Shaping an antibody against a plant autophagy-related protein

The target is an autophagy-related protein from Pentapetalae, possibly just one domain of it, and the binder is an antibody Fv. Nothing here rests on measurement: every structure and effect is predicted.

Target: MQVIVEKAERSDIPDIDKKKYLVPADLTVGQFVYVVRKRIKLSAEKAIFVFVKNTLPPTAALMSAIYEENKDEDGFLYMTYSGENTFGSPSLQA

Starting design: VH: EVQLVESGGGLVQPGGSLRLSCAASGFTISDYEMHWVRQAPGKGLEWVASITIDLGLTYYADSVKGRFTISADTSKNTAYLQMNSLRAEDTAVYYCARVDDGGPSTGLAYWGQGTLVTVSS VL: DIQMTQSPSSLSASVGDRVTITCRASQSIYNFLAWYQQKPGKAPKLLIYSATSLQSGVPSRFSGSRSGTDFTLTISSLQPEDFATYYCQQRSSGVWTFGQGTKVEIK

Folding the sequences together gives this model.
């Protein structure tokens, strides 16, 4: 599955060095979040949040299920990462 | 053209070690899941290990955990299988393979010709 | 661990026959199943991925289907080049498992 991962514009979390991934069908959301954490070299004490259409997907969900429900017309699943859970905050936008 | 070429097979004594190589061309190995699959003489296919370099993921069959290590060198576009503590039941043709180009990556579309490993006293 | 039960272990058929081979998973594997053909002395060839999707360059007489945890490979009209051994394969939680194979022989 083709997945594009981008940093939320207003977050000061480190930039990711690669944005496009071919993701295995049987990978969970939680496992993919761990991959993103490693790619940006985020220290263990700092939080990361990975959004699909401004929603935090369940960590136990399969990436294949998220992909089928949320893929764009171009065939990619778009995900946004942030150091803050800004989705529930009216003062911040993802 | 996608090509995979295995090398490093041979005759080895039980308890010995070998390193297999899988030289890839026509694609960048860091973009795809790479697999080792073996087939003992006259037997069926057995999956051994996988690596997804860009995701930092490795997986092993229970039969080889702790003895085999899959790795890759992206500068050489080559995957490896380090096989330690070899046993007679590890005797097989070892194939390297790459996942299909389909969205969910559920099968192995590209295979090498295989390299024979014989573990015999 | 997921068990894959492939049946039959062998079959004899004539050119033009419709052939079906089945694999049953011991638990749900979604559509994470592939079918392969292997001829003696050759590497396996991918036929079907994602349970039902035909791999590029594979003749349309090959098809895959799924009903729950039961998966079927069908060859609609067997050709001389189709005499081979066929394997199913699943993936789950990073682990891959092959079925034991089905040898298709000339009657």
């Amino acid at each position: 599955m083709q997945v594009i991962v981008e940093k939320a514009e207003r977050s000061d979390i480190p930039d990711i060095d690669k944005k496009k991934y071919l993701v295995p069908a049987d990978l969970t959301v939680g496992q993919f979040v761990y991959v993103v954490r490693k790619r940006i070299k985020l220290s263990a004490e700092k939080a990361i949040f990975v959004f699909v259409k401004n929603t935090l997907p369940p960590t136990a969900a399969l990436m294949s299920a998220i992909y089928e429900e949320n893929k764009d017309e171009d065939g990619f699943l778009y995900m946004t990462y942030s150091g803050e859970n800004t989705f529930g905050s009216p003062s911040l936008q993802a | 053209e996608v090509q995979l070429v295995e090398s490093g097979g041979g005759l080895v004594q039980p308890g010995g070690s070998l390193r297999l190589s899988c030289a890839a061309s026509g694609f960048t190995i860091s973009d795809y899941e790479m697999h080792w699959v073996r087939q003992a003489p006259g037997k069926g296919l057995e999956w051994v290990a996988s690596i997804t370099i860009d995701l930092g993921l490795t997986y092993y069959a229970d039969s080889v955990k702790g003895r085999f290590t899959i790795s890759a060198d992206t500068s050489k576009n080559t995957a490896y299988l380090q096989m330690n503590s070899l046993r007679a039941e590890d005797t097989a043709v070892y194939y390297c393979a790459r996942v299909d180009d389909g969205g969910p990556s559920t099968g192995l579309a590209y295979w090498g010709q295989g390299t024979l490993v014989t573990v015999s006293s | 661990d997921i068990q894959m039960t492939q049946s039959p272990s062998s079959l004899s058929a004539s050119v033009g026959d419709r052939v079906t081979i089945t694999c049953r998973a011991s638990q749900s594997i979604y559509n994470f199943l592939a079918w392969y053909q292997q001829k003696p002395g050759k590497a396996p060839k991918l036929l079907i991925y994602s349970a039902t999707s035909l791999q590029s360059g594979v003749p349309s007489r090959f098809s895959g289907s799924r009903s729950g945890t039961d998966f079927t490979l069908t060859i609609s009209s067997l050709q001389p080049e189709d005499f081979a051994t066929y394997y199913c394969q699943q993936r789950s939680s990073g682990v891959w498992t092959f079925g034991q194979g089905t040898k298709v022989e000339i009657k």

H: and L: mark the antibody's heavy and light chains, each numbered sequentially, and unprefixed residues belong to the target. CDR-H2 lies against Tyr21, Leu27 and Val35, while H:Asp31 and H:Asp54 pair with Lys18, the latter also with Arg39. CDR-H3 makes backbone hydrogen bonds to Met1 and Ala25, and the light chain gathers around Asp26 and Leu62. Each mutant is built on the best design so far, called the template.

The first mutant combines H:Leu55→Phe and L:Arg91→Lys. The leucine rests against Tyr21, Pro24 and Val35, and the arginine forms a salt bridge with Asp26. With these replacements, the binder is predicted to bind far less tightly. It finds no reliable pose. The ring may be too bulky, or lysine may poorly reproduce arginine's hold on the acid.

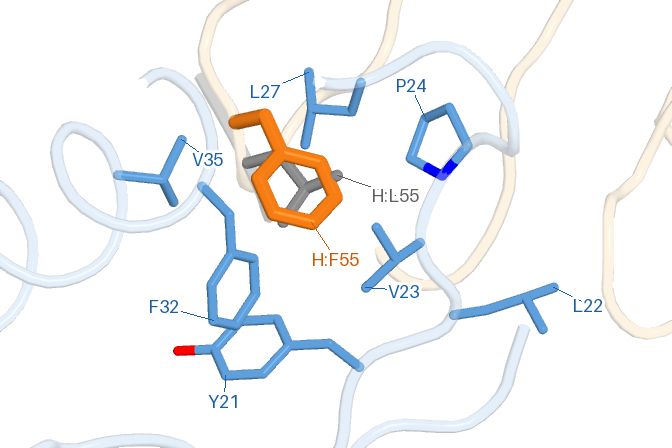
H:Leu55→Phe near Tyr21, Pro24 and Val35, with the old side chain gray, the new one orange and the target blue. Each close-up shows one of several predicted models, with close polar atoms joined by dashes; only those that persist from model to model count as bonds in the text.

Next come H:Glu33→Asn and L:Tyr30→Asp, at residues touching Pro24 and Leu62 respectively. The predicted outcome is a large loss of affinity. The model cannot settle on a placement, though a charge beside the greasy Leu62 is one plausible cost.

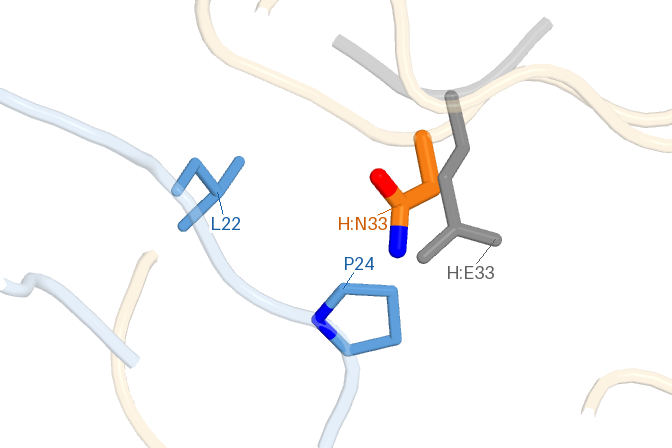
H:Glu33→Asn beside Leu22 and Pro24.

L:Phe32→Lys changes a ring that covers Ala25, Asp26, Leu62 and Ser64, and L:Ser92→Tyr changes a residue that grazes Asp26. Where both are made, computed affinity drops steeply. The pose is again uncertain. Lysine may suit this partly nonpolar patch badly, or tyrosine may crowd the loop.

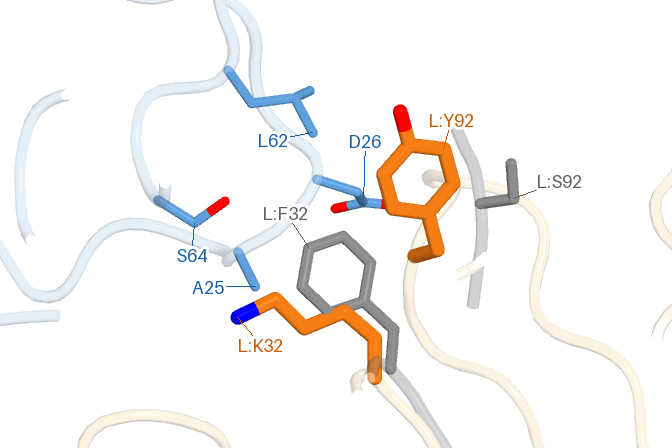
L:Phe32→Lys and L:Ser92→Tyr laid onto the earlier pose, near Ala25, Asp26, Leu62 and Ser64.

L:Phe32→Leu alters the same ring alone. With it in place, the binder is expected to outbind the template, and it takes over that role. Leucine keeps only the Ala25 and Asp26 contacts. H:Pro104 reaches Glu68 but loses its hydrogen bond to Ala25, and L:Arg91 meets Pro24, so a shift in seating may explain the gain.

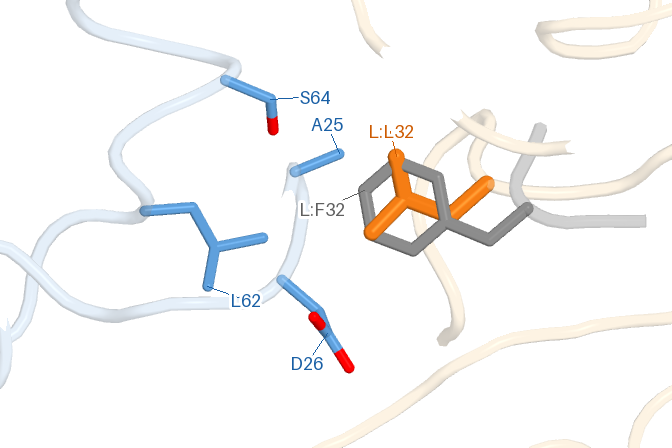
L:Phe32→Leu with Ala25, Asp26, Leu62 and Ser64.

H:Tyr32→Lys replaces a ring lying against Leu22, and H:Gly103→Phe enlarges a residue that skims Met1 and Tyr67. With this pair, the modelled binder holds the target less tightly. Lysine only brushes Leu22 and phenylalanine only brushes Met1, suggesting that packing is surrendered for little return.

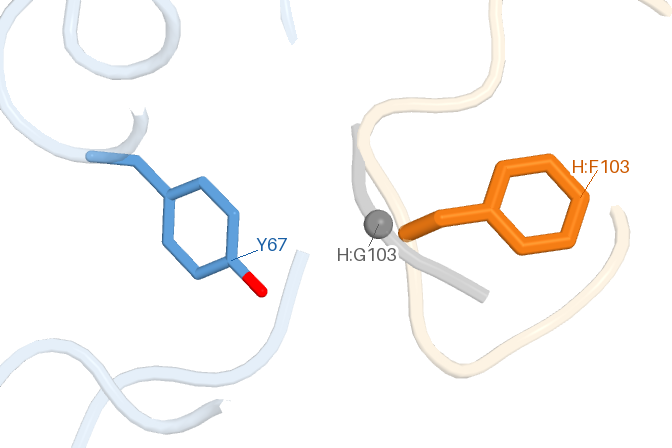
H:Gly103→Phe near Tyr67.

H:Leu57→Phe and H:Ser105→Met enlarge a contact with Leu27 and a faint one with Met1 and Ala25. The prediction is a large loss of affinity. No dependable pose emerges, so crowding at either site is only a guess.

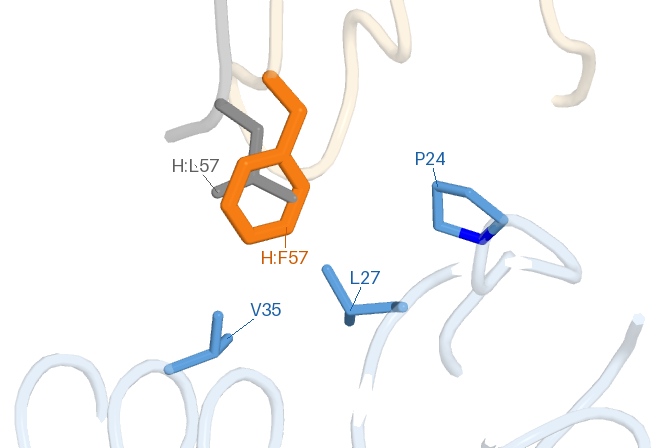
H:Leu57→Phe near Pro24, Leu27 and Val35.

H:Gly56→Tyr adds a side chain where there is no lasting contact, while H:Pro104→Gly removes a ring touching Ala25, Ser64, Tyr67 and Glu68. Where these are made, predicted affinity climbs, and the mutant becomes the template. Tyrosine lies across Val35, Lys38 and Arg39, glycine restores the backbone bond to Ala25, and H:Asp54 gains a salt bridge to Arg39. Some contacts with Pro24 and Asp26 fade. New helix coverage and a more flexible loop could both contribute.

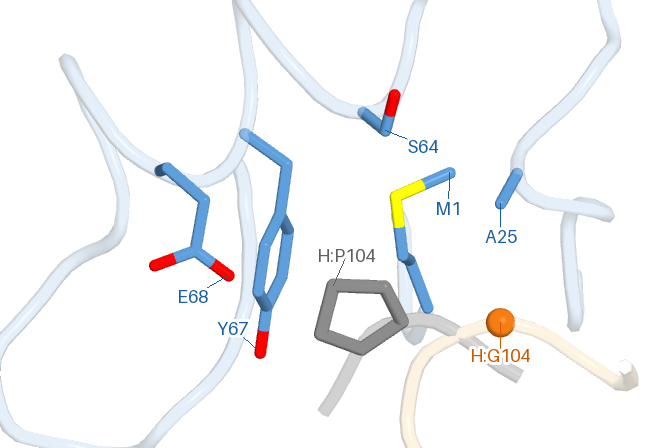
H:Pro104→Gly with Met1, Ala25, Ser64, Tyr67 and Glu68.

L:Leu32→Phe returns the original ring to a position touching Ala25 and Asp26, alongside L:Ser92→Leu at the edge of Asp26. With both in place, the binder is predicted to outbind the template and is carried forward. The ring regains Leu62 and Ser64, while L:Leu92 stays peripheral. Since leucine won at light-chain position 32 earlier, the preference may depend on the surrounding loops, or L:Leu92 may be helping.

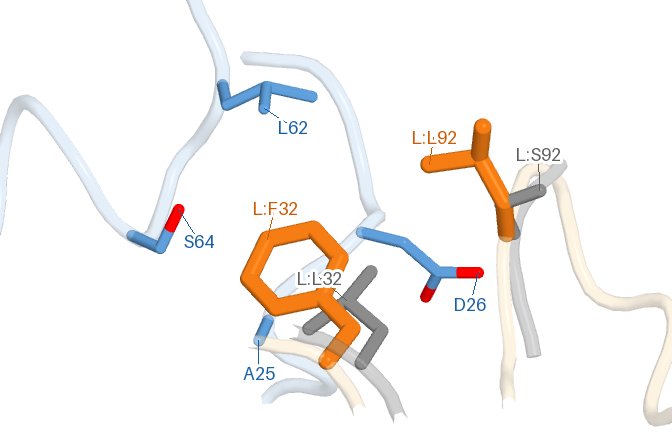
L:Leu32→Phe and L:Ser92→Leu near Ala25, Asp26, Leu62 and Ser64.

L:Ser93→Asn changes a residue with a backbone hydrogen bond to Asp26. With it, the binder is expected to bind about as tightly, and the template stays. The bond survives, as suits a main-chain interaction, and H:Glu33 picks up Pro24.

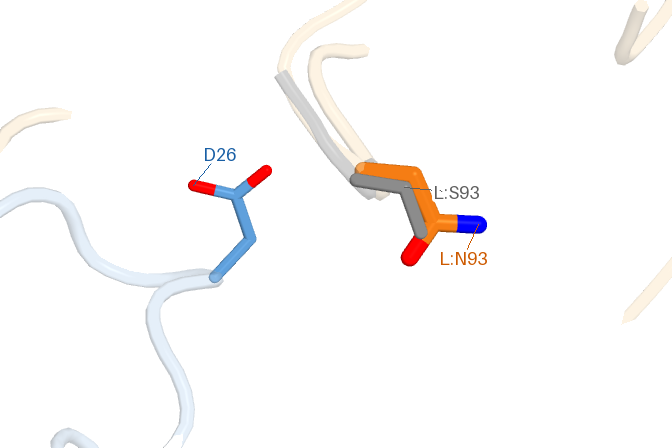
L:Ser93→Asn beside Asp26.

L:Ser93→Lys revisits that position, together with L:Leu92→Ser, which reverts its lightly engaged neighbor. The computed outcome is a gain of affinity, making this the template. Both keep their contacts with Asp26, and H:Gly103 recovers its backbone bond to Met1. A positive charge near the acid may help, although no new salt bridge appears and the reversion could share the credit.

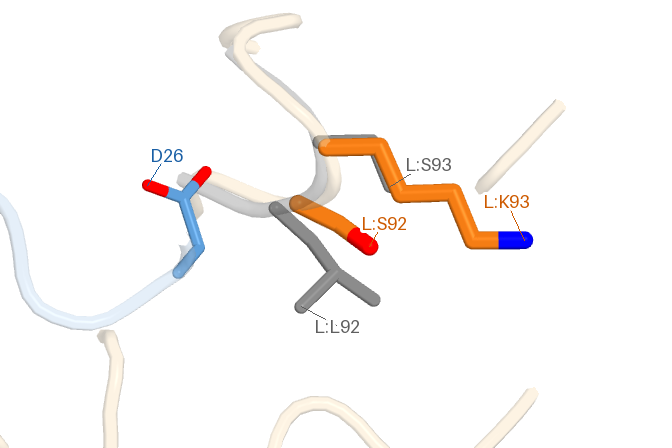
L:Ser93→Lys and L:Leu92→Ser beside Asp26.

L:Tyr30→Asn takes away the ring leaning on Leu62. Where this replacement is made, predicted affinity is roughly preserved, and the template is unchanged. Asparagine hardly reaches Leu62, so that contact seems to matter little.

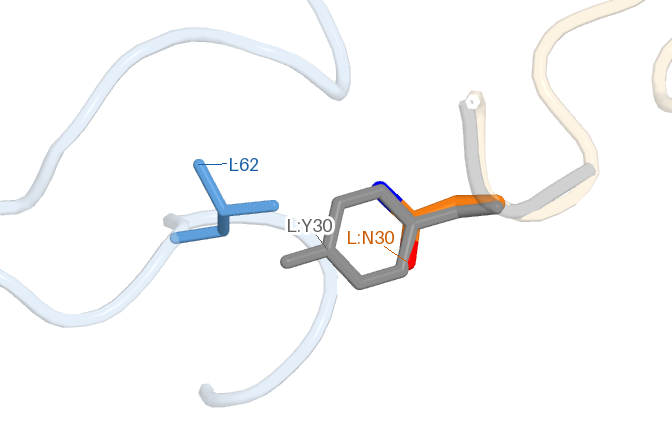
L:Tyr30→Asn next to Leu62.

L:Ser92→Met and L:Gly94→Glu both border Asp26, which the serine grazes and the glycine binds through a backbone hydrogen bond. With them in place, the modelled binder falls far short of the template. Glutamate keeps that bond and adds one to Gln31, and methionine brushes Leu62, but L:Arg91 loses its packing against Asp26 and H:Ser105 leaves Pro24. An acid so near Asp26 may be repelled, or the added bulk may distort the loop.

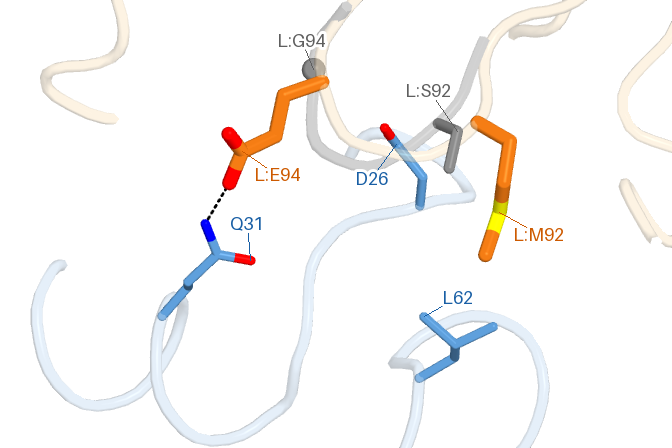
L:Gly94→Glu and L:Ser92→Met with Asp26, Gln31 and Leu62.

H:Asp54→Asn neutralizes the partner of Lys18 and Arg39, while L:Phe32→Trp enlarges the ring over Ala25, Asp26, Leu62 and Ser64. With both, the binder is predicted to bind about as tightly, so the template stands. Asparagine loses the salt bridges but keeps the backbone bond to Arg39 and touches Tyr21. Tryptophan gives up Ser64, and H:Leu55 reaches the target's Phe32. The salt bridges may be dispensable, or the new packing may offset their loss.

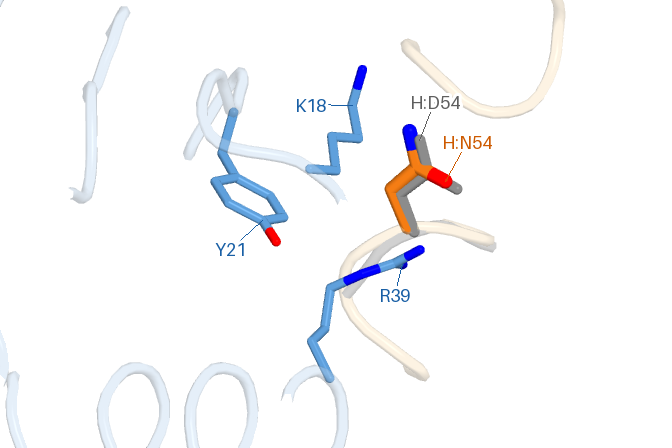
H:Asp54→Asn with Lys18, Tyr21 and Arg39.

H:Ser105→Tyr and H:Thr106→Leu enlarge residues that sit against Pro24 and skim Ala25, respectively. The expected outcome is a large loss of affinity. Tyrosine meets Met1 instead, leucine finds no stable partner, and H:Gly104 loses its bond to Ala25. The bulk probably displaces CDR-H3.

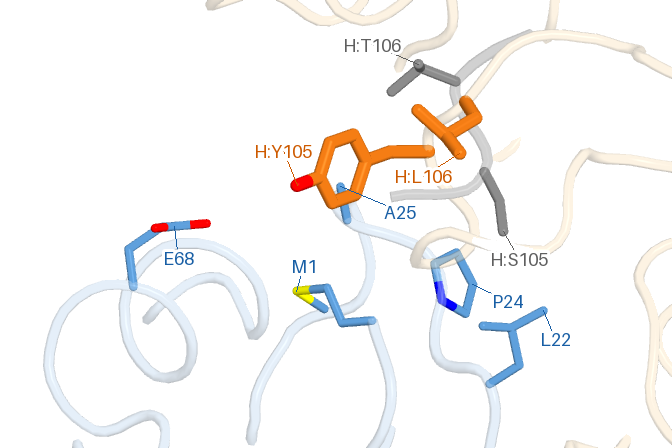
H:Ser105→Tyr and H:Thr106→Leu near Met1, Pro24 and Ala25.

H:Tyr32→Asn changes the contact with Leu22, and H:Leu55→Ile the one with Tyr21 and Val35. Where they are combined, computed affinity falls sharply. Both keep their partners, and isoleucine adds Pro24, yet H:Tyr56 loses Val35 and both CDR-H3 backbone bonds disappear. A smaller side chain at one site or earlier branching at the other may reseat the heavy chain.

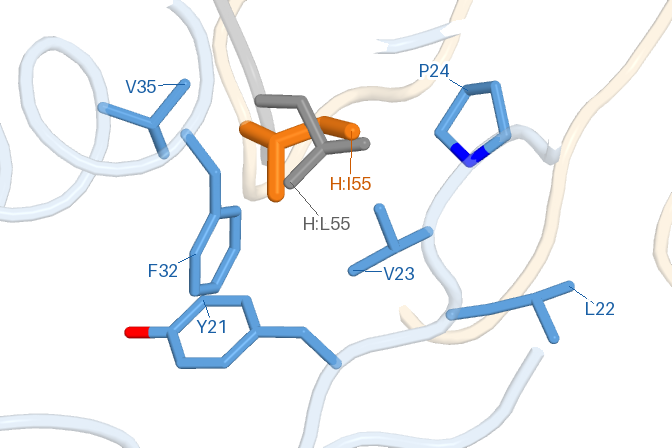
H:Leu55→Ile among Tyr21, Pro24, the target's Phe32 and Val35.

H:Tyr56→Gly removes the ring over Val35, Lys38 and Arg39, and H:Gly107→Ser changes a residue with no regular target contact. With these in place, the binder is predicted to underperform the template badly. Neither new residue holds the target, H:Leu57 leaves Leu27, and the bond to Met1 goes. The missing ring is the likelier cause, though serine could disturb CDR-H3.

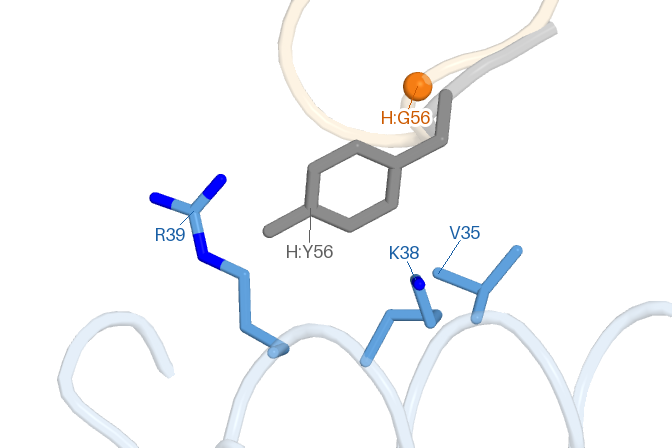
H:Tyr56→Gly opposite Val35, Lys38 and Arg39.

H:Leu55→Pro alters the contact with Tyr21 and Val35, and H:Tyr59→Leu a glancing one with Gln31. With this pair, the binder is expected to bind far less tightly. Its placement is unresolved, but proline's short, rigid ring could reshape CDR-H2.

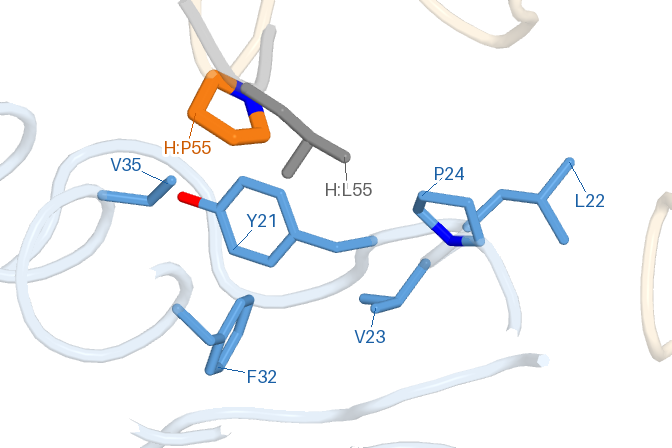
H:Leu55→Pro laid onto the earlier pose, near Tyr21, Pro24 and Val35.

H:Leu55→Val and H:Tyr56→Ile change neighbors that together cover Tyr21, Val35, Lys38 and Arg39. The predicted outcome is a large loss of affinity. Valine retains only Val35, isoleucine makes no lasting contact, and H:Ser105 leaves Pro24 as H:Glu33 meets it. Both new side chains seem to lack the necessary reach.

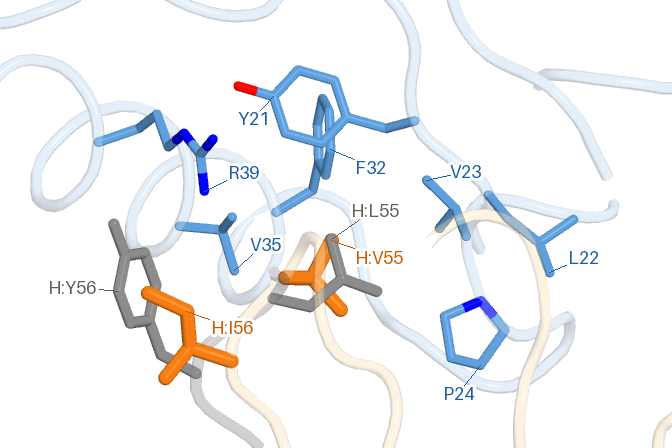
H:Leu55→Val and H:Tyr56→Ile near Tyr21, Val35 and Arg39.

The best design overall carries H:Gly56→Tyr, H:Pro104→Gly and L:Ser93→Lys. Its modelled interface is confident, and it is predicted to bind far better than the start.

Final design: VH: EVQLVESGGGLVQPGGSLRLSCAASGFTISDYEMHWVRQAPGKGLEWVASITIDLYLTYYADSVKGRFTISADTSKNTAYLQMNSLRAEDTAVYYCARVDDGGGSTGLAYWGQGTLVTVSS VL: DIQMTQSPSSLSASVGDRVTITCRASQSIYNFLAWYQQKPGKAPKLLIYSATSLQSGVPSRFSGSRSGTDFTLTISSLQPEDFATYYCQQRSKGVWTFGQGTKVEIK

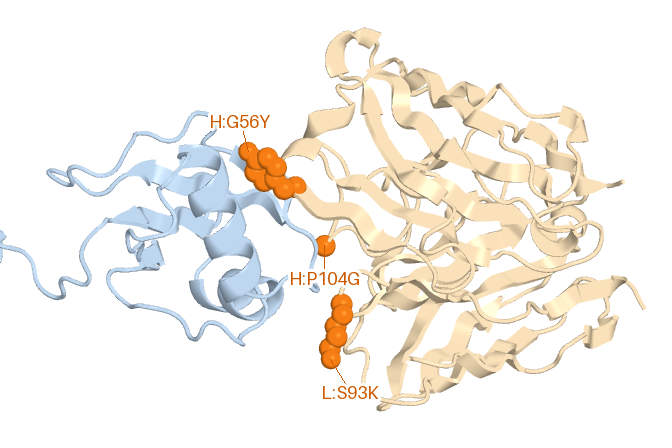
The final complex, with the target pale blue, the binder pale orange and side chains that differ from the start as orange spheres.

For this target, the predictions favor a close-fitting CDR-H2: H:Leu55 against Tyr21 and Val35, H:Tyr56 across the helix at Lys38 and Arg39, and H:Leu57 on Leu27. They also favor H:Tyr32 against Leu22 and small residues at heavy-chain positions 103 to 105, letting the backbone reach Met1 and Ala25. The light chain does best with a hydrophobic side chain at 32 and with L:Arg91, L:Lys93 and L:Gly94 around Asp26. L:Tyr30 and the charge of H:Asp54 look more negotiable.

Most replacements come in pairs, so individual blame is tentative. Still, the predictions argue against adding bulk to CDR-H3, putting an acid beside Asp26, or exchanging H:Leu55 or H:Tyr56, even for another hydrophobic residue.